Tuning a minibinder against a LAGLIDADG homing endonuclease protein

The target is a homing endonuclease LAGLIDADG domain-containing protein from Actinomycetota: MARRAGRLHVAGAMLYWAEGDKGSRNSARLTNSDPDLLVMFVRFLRTYFELPNEKLRVTCNLFADHLDRQVEIEQFWLDLLELPRTCLCKSSVNVYSKYSQKKRRNKLPYGTTRVGVNSTQVVQSIYGSIQEYGGFERPDWLD

The starting design is a 64-residue minibinder: MSLREQLARMFREVAEILSEVPDSKEITRRLDRLLRSFKNPKVRKTLRRIIKAIRRVLREEEEQ

This is the structural model for those sequences.
Amino acid sequence: MARRAGRLHVAGAMLYWAEGDKGSRNSARLTNSDPDLLVMFVRFLRTYFELPNEKLRVTCNLFADHLDRQVEIEQFWLDLLELPRTCLCKSSVNVYSKYSQKKRRNKLPYGTTRVGVNSTQVVQSIYGSIQEYGGFERPDWLD
Amino acid sequence: MSLREQLARMFREVAEILSEVPDSKEITRRLDRLLRSFKNPKVRKTLRRIIKAIRRVLREEEEQ
């Protein structure tokens, strides 16, 4: 049973509209380098969808200069999100283009991380909340 | 500051305000102040929508 709307429900739904992955109707996923935004999204999922940890999936996206710290970075995200390693998917490595220089890509100390859940029901609920709060008739990603 | 960085900051600040500030009037005041700190039209439009929805939720909480 869905919880009543609250102030953090607005923030989470609008976060998803602004930053969420709109490429899937079966998965709700957020990729970001900002730890606070990922915590906000996980709290949103836990609070409003009562999801057990086993339903959450974490994928770390690392740059080449993170590889010697891969396990440390993965554990940072898991600890931050209070998730066990069983939620961790295979990490990906993204090598900076020589033309953009690795240093100029804002040395992200912990890379980026994707957190999500595979649930059509969750996606549909988020879409409905976005429409209600934002006044949209249909989200762009449905077209 | 890029659009993505401005949006991330905006949502971080919103989450902090909603989590840490107990008083409805102070929440509204801080959100309005936050709105004035952004110049990017897309960020401002997003935050105005959030503020409008939050005001409705706060009113409903007071009626309980």

The binder's first and third helices cover a mostly helical site. There the target offers nonpolar side chains, including Val10, Met14, Trp17 and Met40, among charged ones such as Arg7, Glu19 and Asp34. Nothing here has been made or tested in a laboratory; all structures and outcomes are predictions.

Problem 1. Binder Ala8 rests against target Leu37, and binder Glu61 forms a salt bridge with target Arg7. What follows from changing Ala8 to Pro and Glu61 to Arg?

Solution. The variant comes out behind in the prediction, so the start remains the working design. No reliable pose emerges. Proline may kink the first helix, and arginine may repel target Arg7.

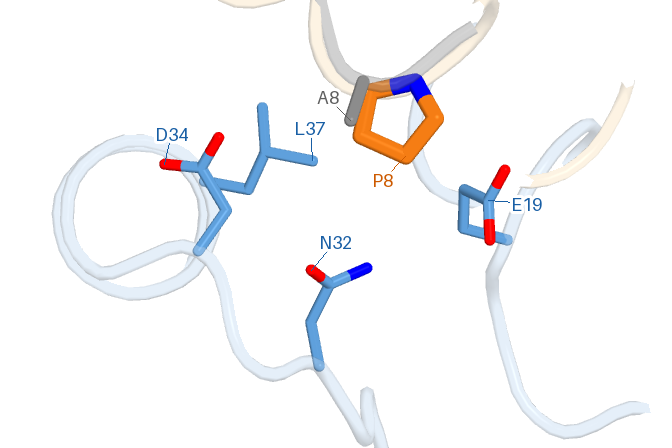
Ala8 to Pro, overlaid on the earlier pose, with the old side chain gray, the new one orange, and target Glu19, Asp34 and Leu37 blue. Throughout, dashed lines are the polar contacts of just the one model drawn; the text goes by what most predictions agree on, which may be fewer bonds.

Problem 2. In the third helix, Thr46 touches target Trp17. How does Thr46 to Ile fare?

Solution. The calculation favors it, and it joins the working design. Ile46 keeps that contact and adds target Leu142, suggesting that a wholly nonpolar side chain suits this patch.

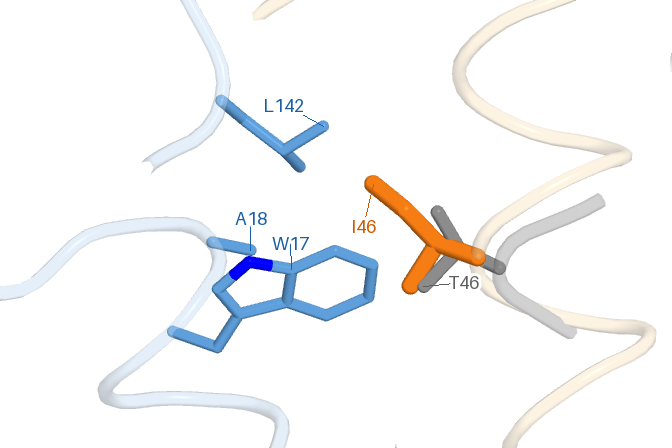
Thr46 to Ile beside target Trp17, Ala18 and Leu142.

Problem 3. Ser19, in the first helix, grazes target Leu8, while binder Lys52 has no lasting target contact. What do Ser19 to Trp and Lys52 to Arg do?

Solution. The pair comes out ahead in the prediction, and both are kept. Trp19 spreads over target Leu8, Met40 and Arg43, while Arg52 stays unengaged. The pose shifts, moving binder Phe11 off target Leu15 and onto target Trp17 and Phe136. The broad indole plausibly helps, though neither change is tried alone.

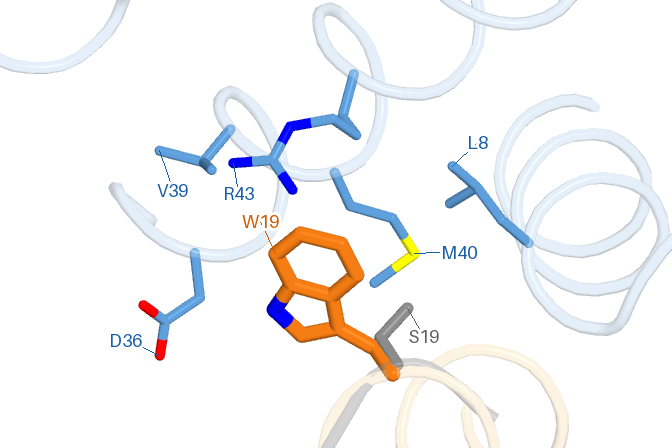
Ser19 to Trp near target Leu8, Met40 and Arg43, with the old binder overlaid on the new pose.

Problem 4. Ile50, in the third helix, lies against target Met14 and Gly134. What about Ile50 to Met?

Solution. This change is disfavored by the calculation and dropped. Met50 keeps only target Met14, so branched isoleucine probably fills the space better.

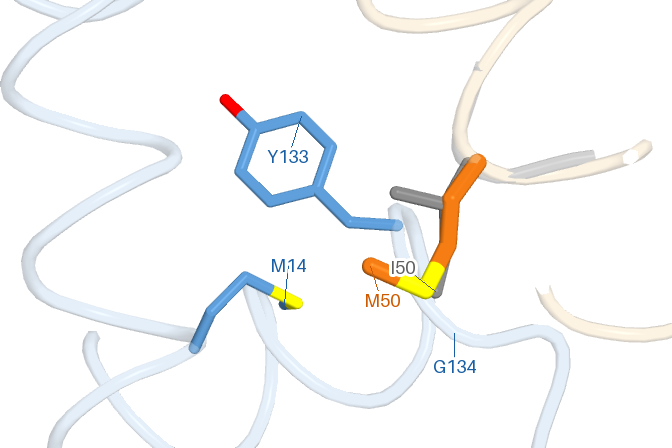
Ile50 to Met beside target Met14, Tyr133 and Gly134.

Problem 5. Arg12 pairs with target Glu19, and Glu61 holds both the side chain and backbone of target Arg7. How do Arg12 to Met and Glu61 to His fare?

Solution. They come out far behind in the prediction, with no dependable pose. Removing two salt bridges is a likely cause.

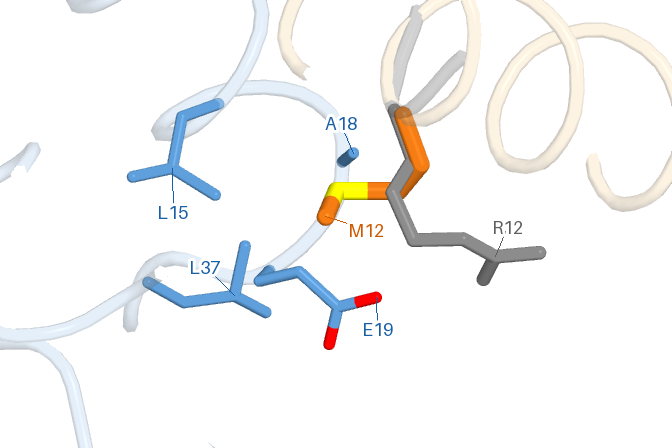
Arg12 to Met, overlaid on the earlier pose, near target Glu19 and Leu37.

Problem 6. Glu61 grips target Arg7, and the binder's terminal Gln64 brushes target Arg4. What happens with Glu61 to Gln and Gln64 to Tyr?

Solution. The calculation strongly disfavors the pair. Gln61 touches only target Gly6, and Tyr64 finds no steady partner. Glutamine has glutamate's size, which points toward the missing charge.

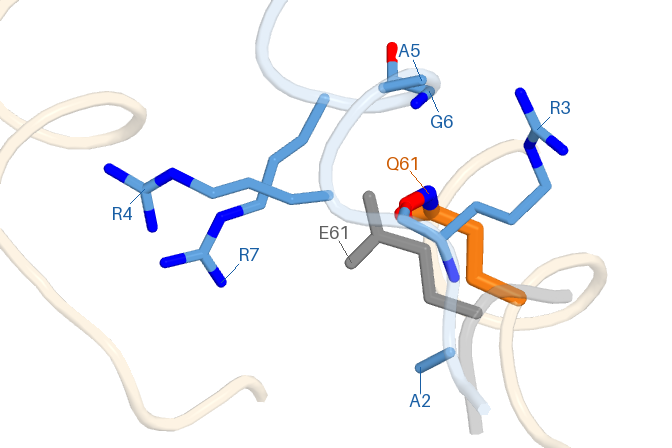
Glu61 to Gln beside target Gly6 and Arg7.

Problem 7. Loop residue Val21 skims target Arg7, and Arg49 rests on target Gly135. What comes of Val21 to Ile and Arg49 to Asp?

Solution. In the prediction, this variant falls behind. Ile21 only brushes target Arg4 and Arg7, and Asp49 scarcely reaches target Tyr133. Aspartate may be too short, or poorly suited to a region holding target Glu132.

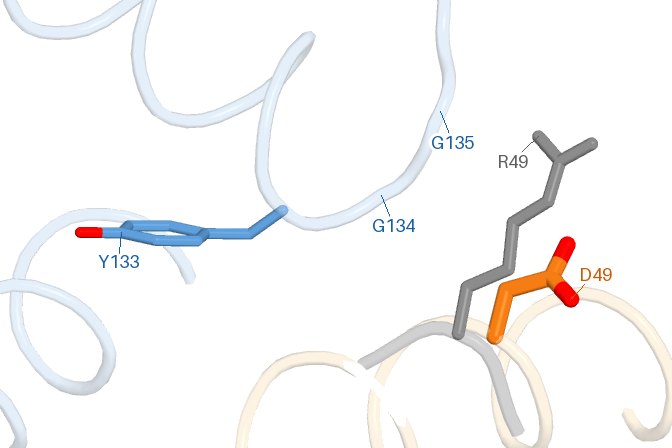
Arg49 to Asp beside target Tyr133, Gly134 and Gly135.

Problem 8. Ala53 sits against target Tyr133, and Glu61 pairs with target Arg7. What if Ala53 to Gly accompanies Glu61 to Phe?

Solution. The result is heavily disfavored by the calculation and cannot be placed reliably. Phenylalanine cannot form the salt bridge, and glycine may cost some packing.

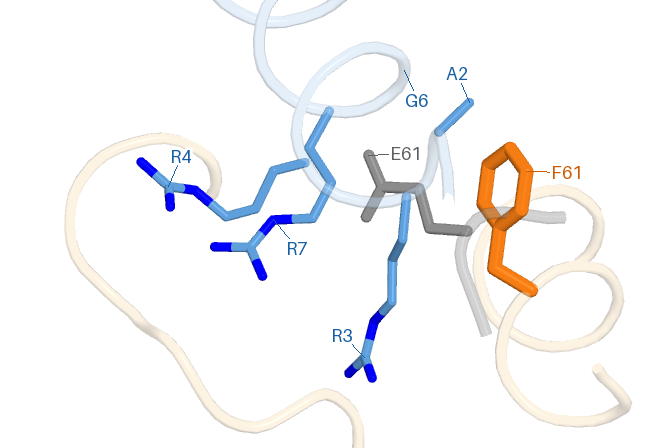
Glu61 to Phe near target Arg4, Gly6 and Arg7.

Problem 9. Trp19 covers target Leu8, Met40 and Arg43, while Ile46 now meets target Phe136. How do Trp19 to Leu and Ile46 to Met compare?

Solution. They come out behind in the prediction. Met46 keeps its partner, but Leu19 touches only target Ala11 and Met40. The smaller side chain probably covers this surface less well.

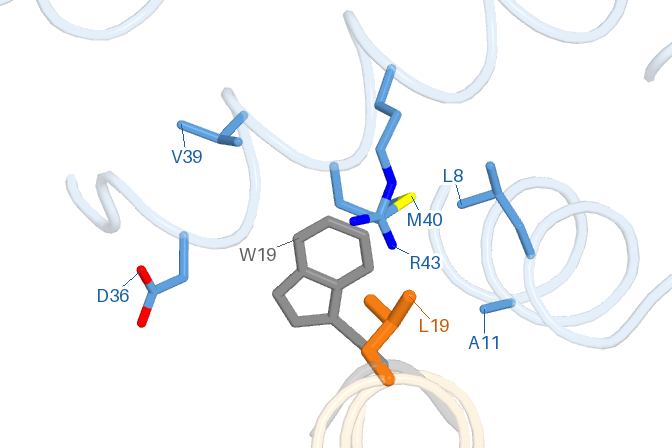
Trp19 to Leu among target Leu8, Ala11, Met40 and Arg43.

Problem 10. Ala8 now just grazes target Ala18, and Ala53 contacts target Tyr133. What follows from Ala8 to Gly and Ala53 to Asn?

Solution. This pair comes out far ahead in the prediction, and both enter the working design. Asn53 keeps the contact with target Tyr133 and hydrogen-bonds to its backbone, while binder Arg49 gains target Gly134. Gly8 lightly touches target Trp17 and Ala18. The hydrogen bond is a plausible reason, but glycine may contribute too.

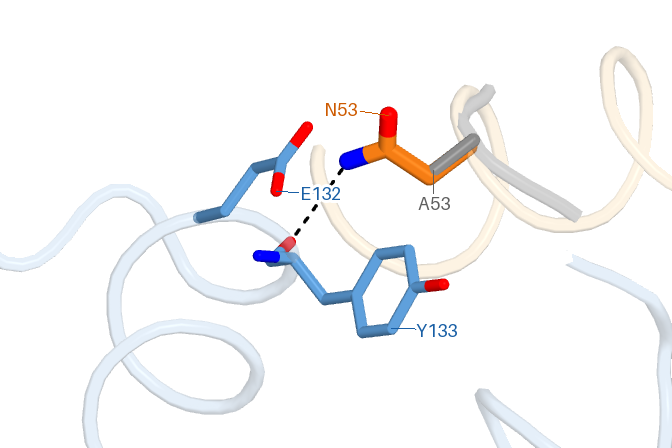
Ala53 to Asn beside target Glu132 and Tyr133.

Problem 11. Target Arg7 hydrogen-bonds to the backbone of binder Pro22 and pairs with binder Glu61. What do Pro22 to Asp and Glu61 to Trp do?

Solution. The calculation disfavors them by a wide margin. Asp22 takes over the salt bridge, and Trp61 lies on target Arg3, Gly6 and Arg7. Binder Arg12 loses its bridge to target Asp34. An acid in the loop apparently cannot replace the one on the helix.

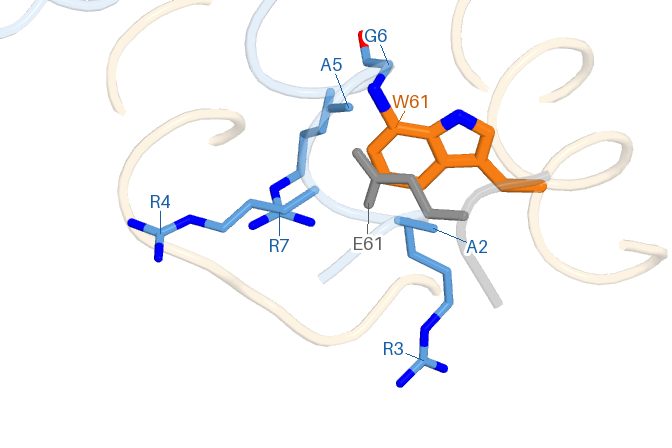
Glu61 to Trp beside target Arg3, Gly6 and Arg7.

Problem 12. Binder Arg4 sits near the like charge of target Lys22, and Ile54 presses on target Val10. What about Arg4 to Glu with Ile54 to Glu?

Solution. The variant lands far behind in the prediction, without a trustworthy pose. Placing a charge against nonpolar valine may outweigh any relief from repulsion.

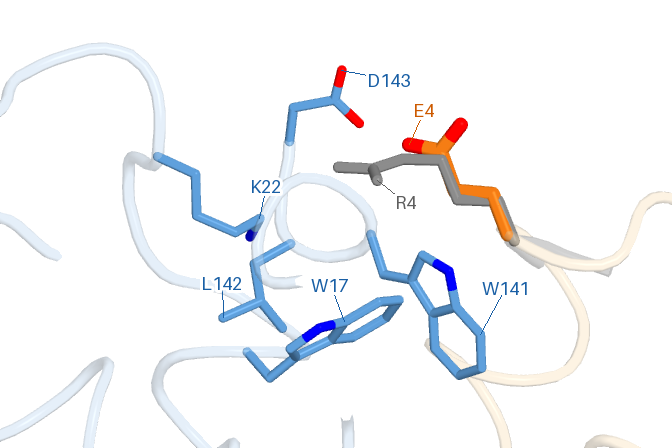
Binder Arg4 to Glu, overlaid on the earlier pose, near target Trp17, Lys22 and Asp143.

Problem 13. Val21 skims target Arg7, and Arg56 hardly meets target Tyr133. How do Val21 to Lys and Arg56 to Tyr fare?

Solution. Together they are disfavored by the calculation. Tyr56 makes no lasting contact, and Lys21 approaches target Arg43, which probably repels it.

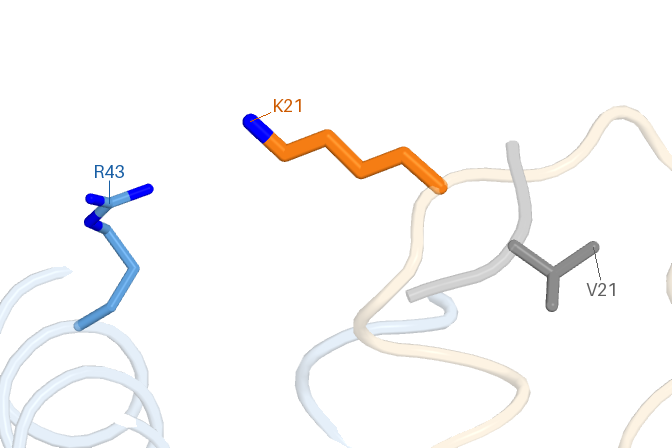
Val21 to Lys near target Arg43.

Problem 14. Leu18 lies on target Val10 and Ala11, and binder Ile54 shares that valine. What comes of Leu18 to Tyr and Ile54 to Leu?

Solution. The prediction puts the pair far behind. Tyr18 adds target Arg7 and Leu54 adds target Tyr133, but the first helix loses contacts with target Trp17, Val39 and Met40. The bulkier tyrosine may unseat that helix.

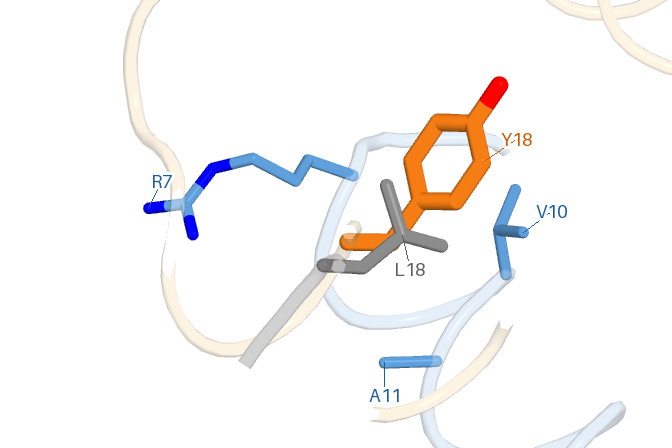
Leu18 to Tyr beside target Arg7, Val10 and Ala11.

Problem 15. Binder Leu7 touches target Trp17, and Leu18 still covers target Val10 and Ala11. What if Leu7 to Val accompanies Leu18 to Tyr?

Solution. This combination is strongly disfavored by the calculation, and its pose is uncertain. Suspicion falls on tyrosine again, though shortening Leu7 could also matter.

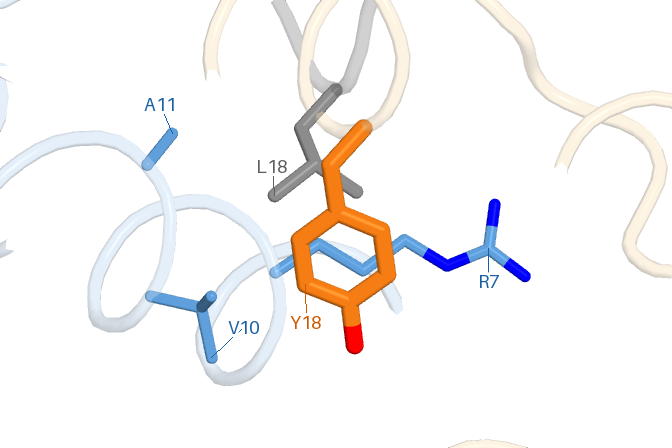
Leu18 to Tyr with target Arg7, Val10 and Ala11.

Problem 16. Arg49 runs along target Gly134 and Gly135. What does Arg49 to Lys do?

Solution. It comes out about level in the prediction, and the working design keeps arginine. Lys49 retains only target Gly135, so a long, positive side chain seems sufficient.

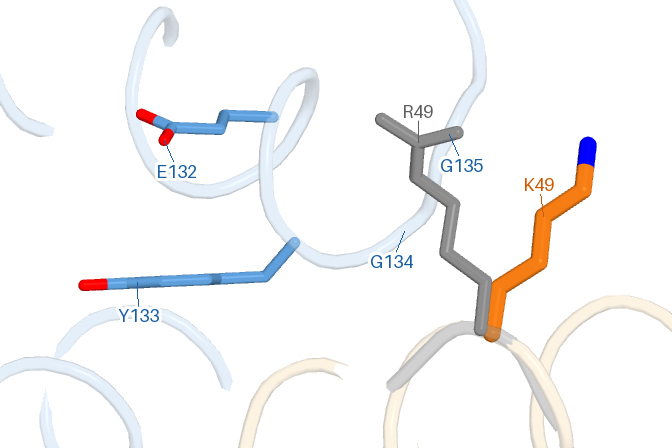
Arg49 to Lys near target Glu132, Gly134 and Gly135.

Problem 17. Leu7 meets target Trp17, and Asn53 bonds to the backbone of target Tyr133. What follows from Leu7 to Lys and Asn53 to Asp?

Solution. The calculation heavily disfavors the variant. Lys7 has no steady partner, and Asp53 merely brushes target Glu132 and Tyr133. Lost nonpolar packing may hurt, as may aspartate's lack of a side-chain hydrogen-bond donor.

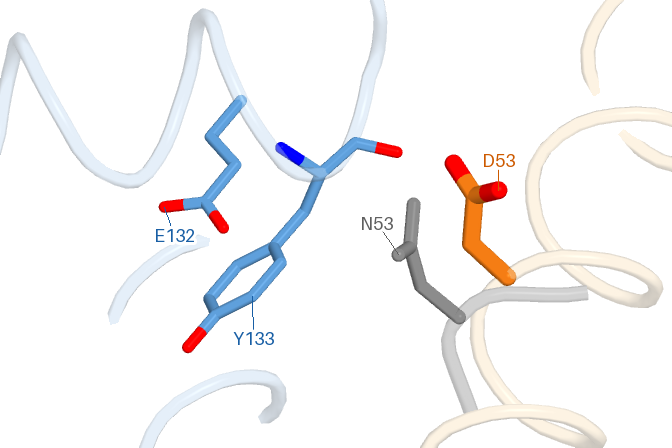
Asn53 to Asp beside target Glu132 and Tyr133.

Problem 18. Ile54 contacts target Val10, and Glu61 holds target Gly6 and Arg7. How do Ile54 to Glu and Glu61 to Tyr compare?

Solution. They finish far behind in the prediction. Glu54 leaves the valine to pair with target Arg7, while Tyr61 meets target Met1. The relocated bridge seems not to repay the lost packing and hydrogen bonds.

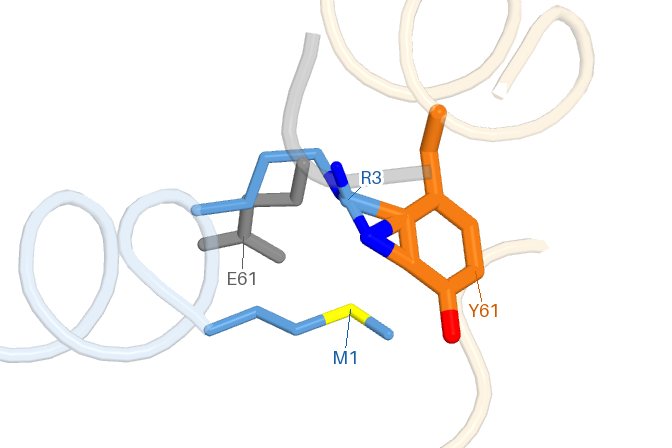
Glu61 to Tyr near target Met1 and Arg3, with the old binder overlaid on the new pose.

Problem 19. Phe11 nestles among target Met14, Trp17 and Phe136, while Val21 grazes target Arg7. What about Phe11 to Leu with Val21 to Ser?

Solution. The calculation shows no clear preference, so neither is kept. Leu11 touches target Trp17 and Ala18, and Ser21 still grazes target Arg7, which binder Ile27 now meets. Several other contacts vanish, so the contacts do not readily explain the tie.

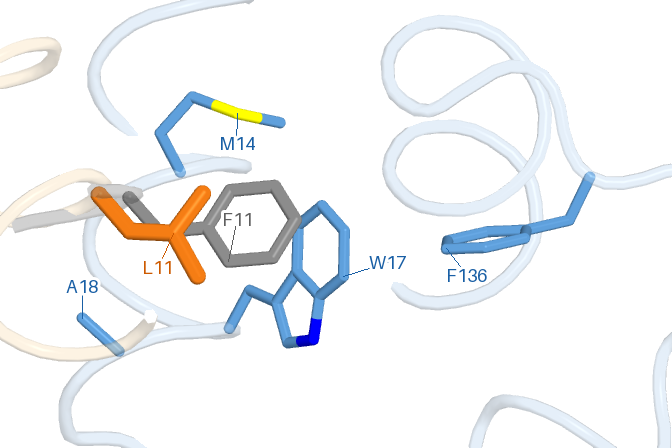
Phe11 to Leu among target Met14, Trp17, Ala18 and Phe136.

The best design overall, far ahead of the start in the prediction, carries Ala8 to Gly, Ser19 to Trp, Thr46 to Ile, Lys52 to Arg and Ala53 to Asn: MSLREQLGRMFREVAEILWEVPDSKEITRRLDRLLRSFKNPKVRKILRRIIRNIRRVLREEEEQ

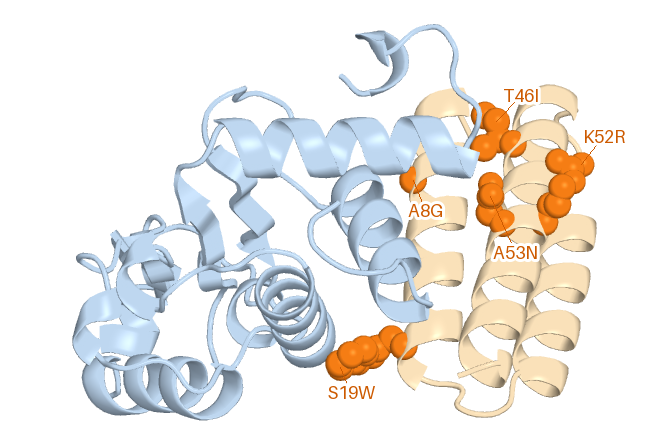
The final complex, with the target pale blue, the binder pale orange and side chains that differ from the start as orange spheres.

For this target, the predictions favor a nonpolar binder face: Leu7, Phe11, Ala15, Leu18 and a broad Trp19 on the first helix, with isoleucines at 46, 50 and 54 on the third. Position 11 appears to tolerate leucine, and position 49 either arginine or lysine.

Around that face, they favor well-placed polar partners: Glu61 for target Arg7, Arg12 for target Glu19 and Asp34, and Asn53, introduced alongside Gly8, for the backbone of target Tyr133. Every variant lacking Glu61 is disfavored, although each carries a second change. With the same caution, the predictions argue against proline at binder position 8, tyrosine at 18, lysine at 7 or 21, and acids at 49, 53 or 54.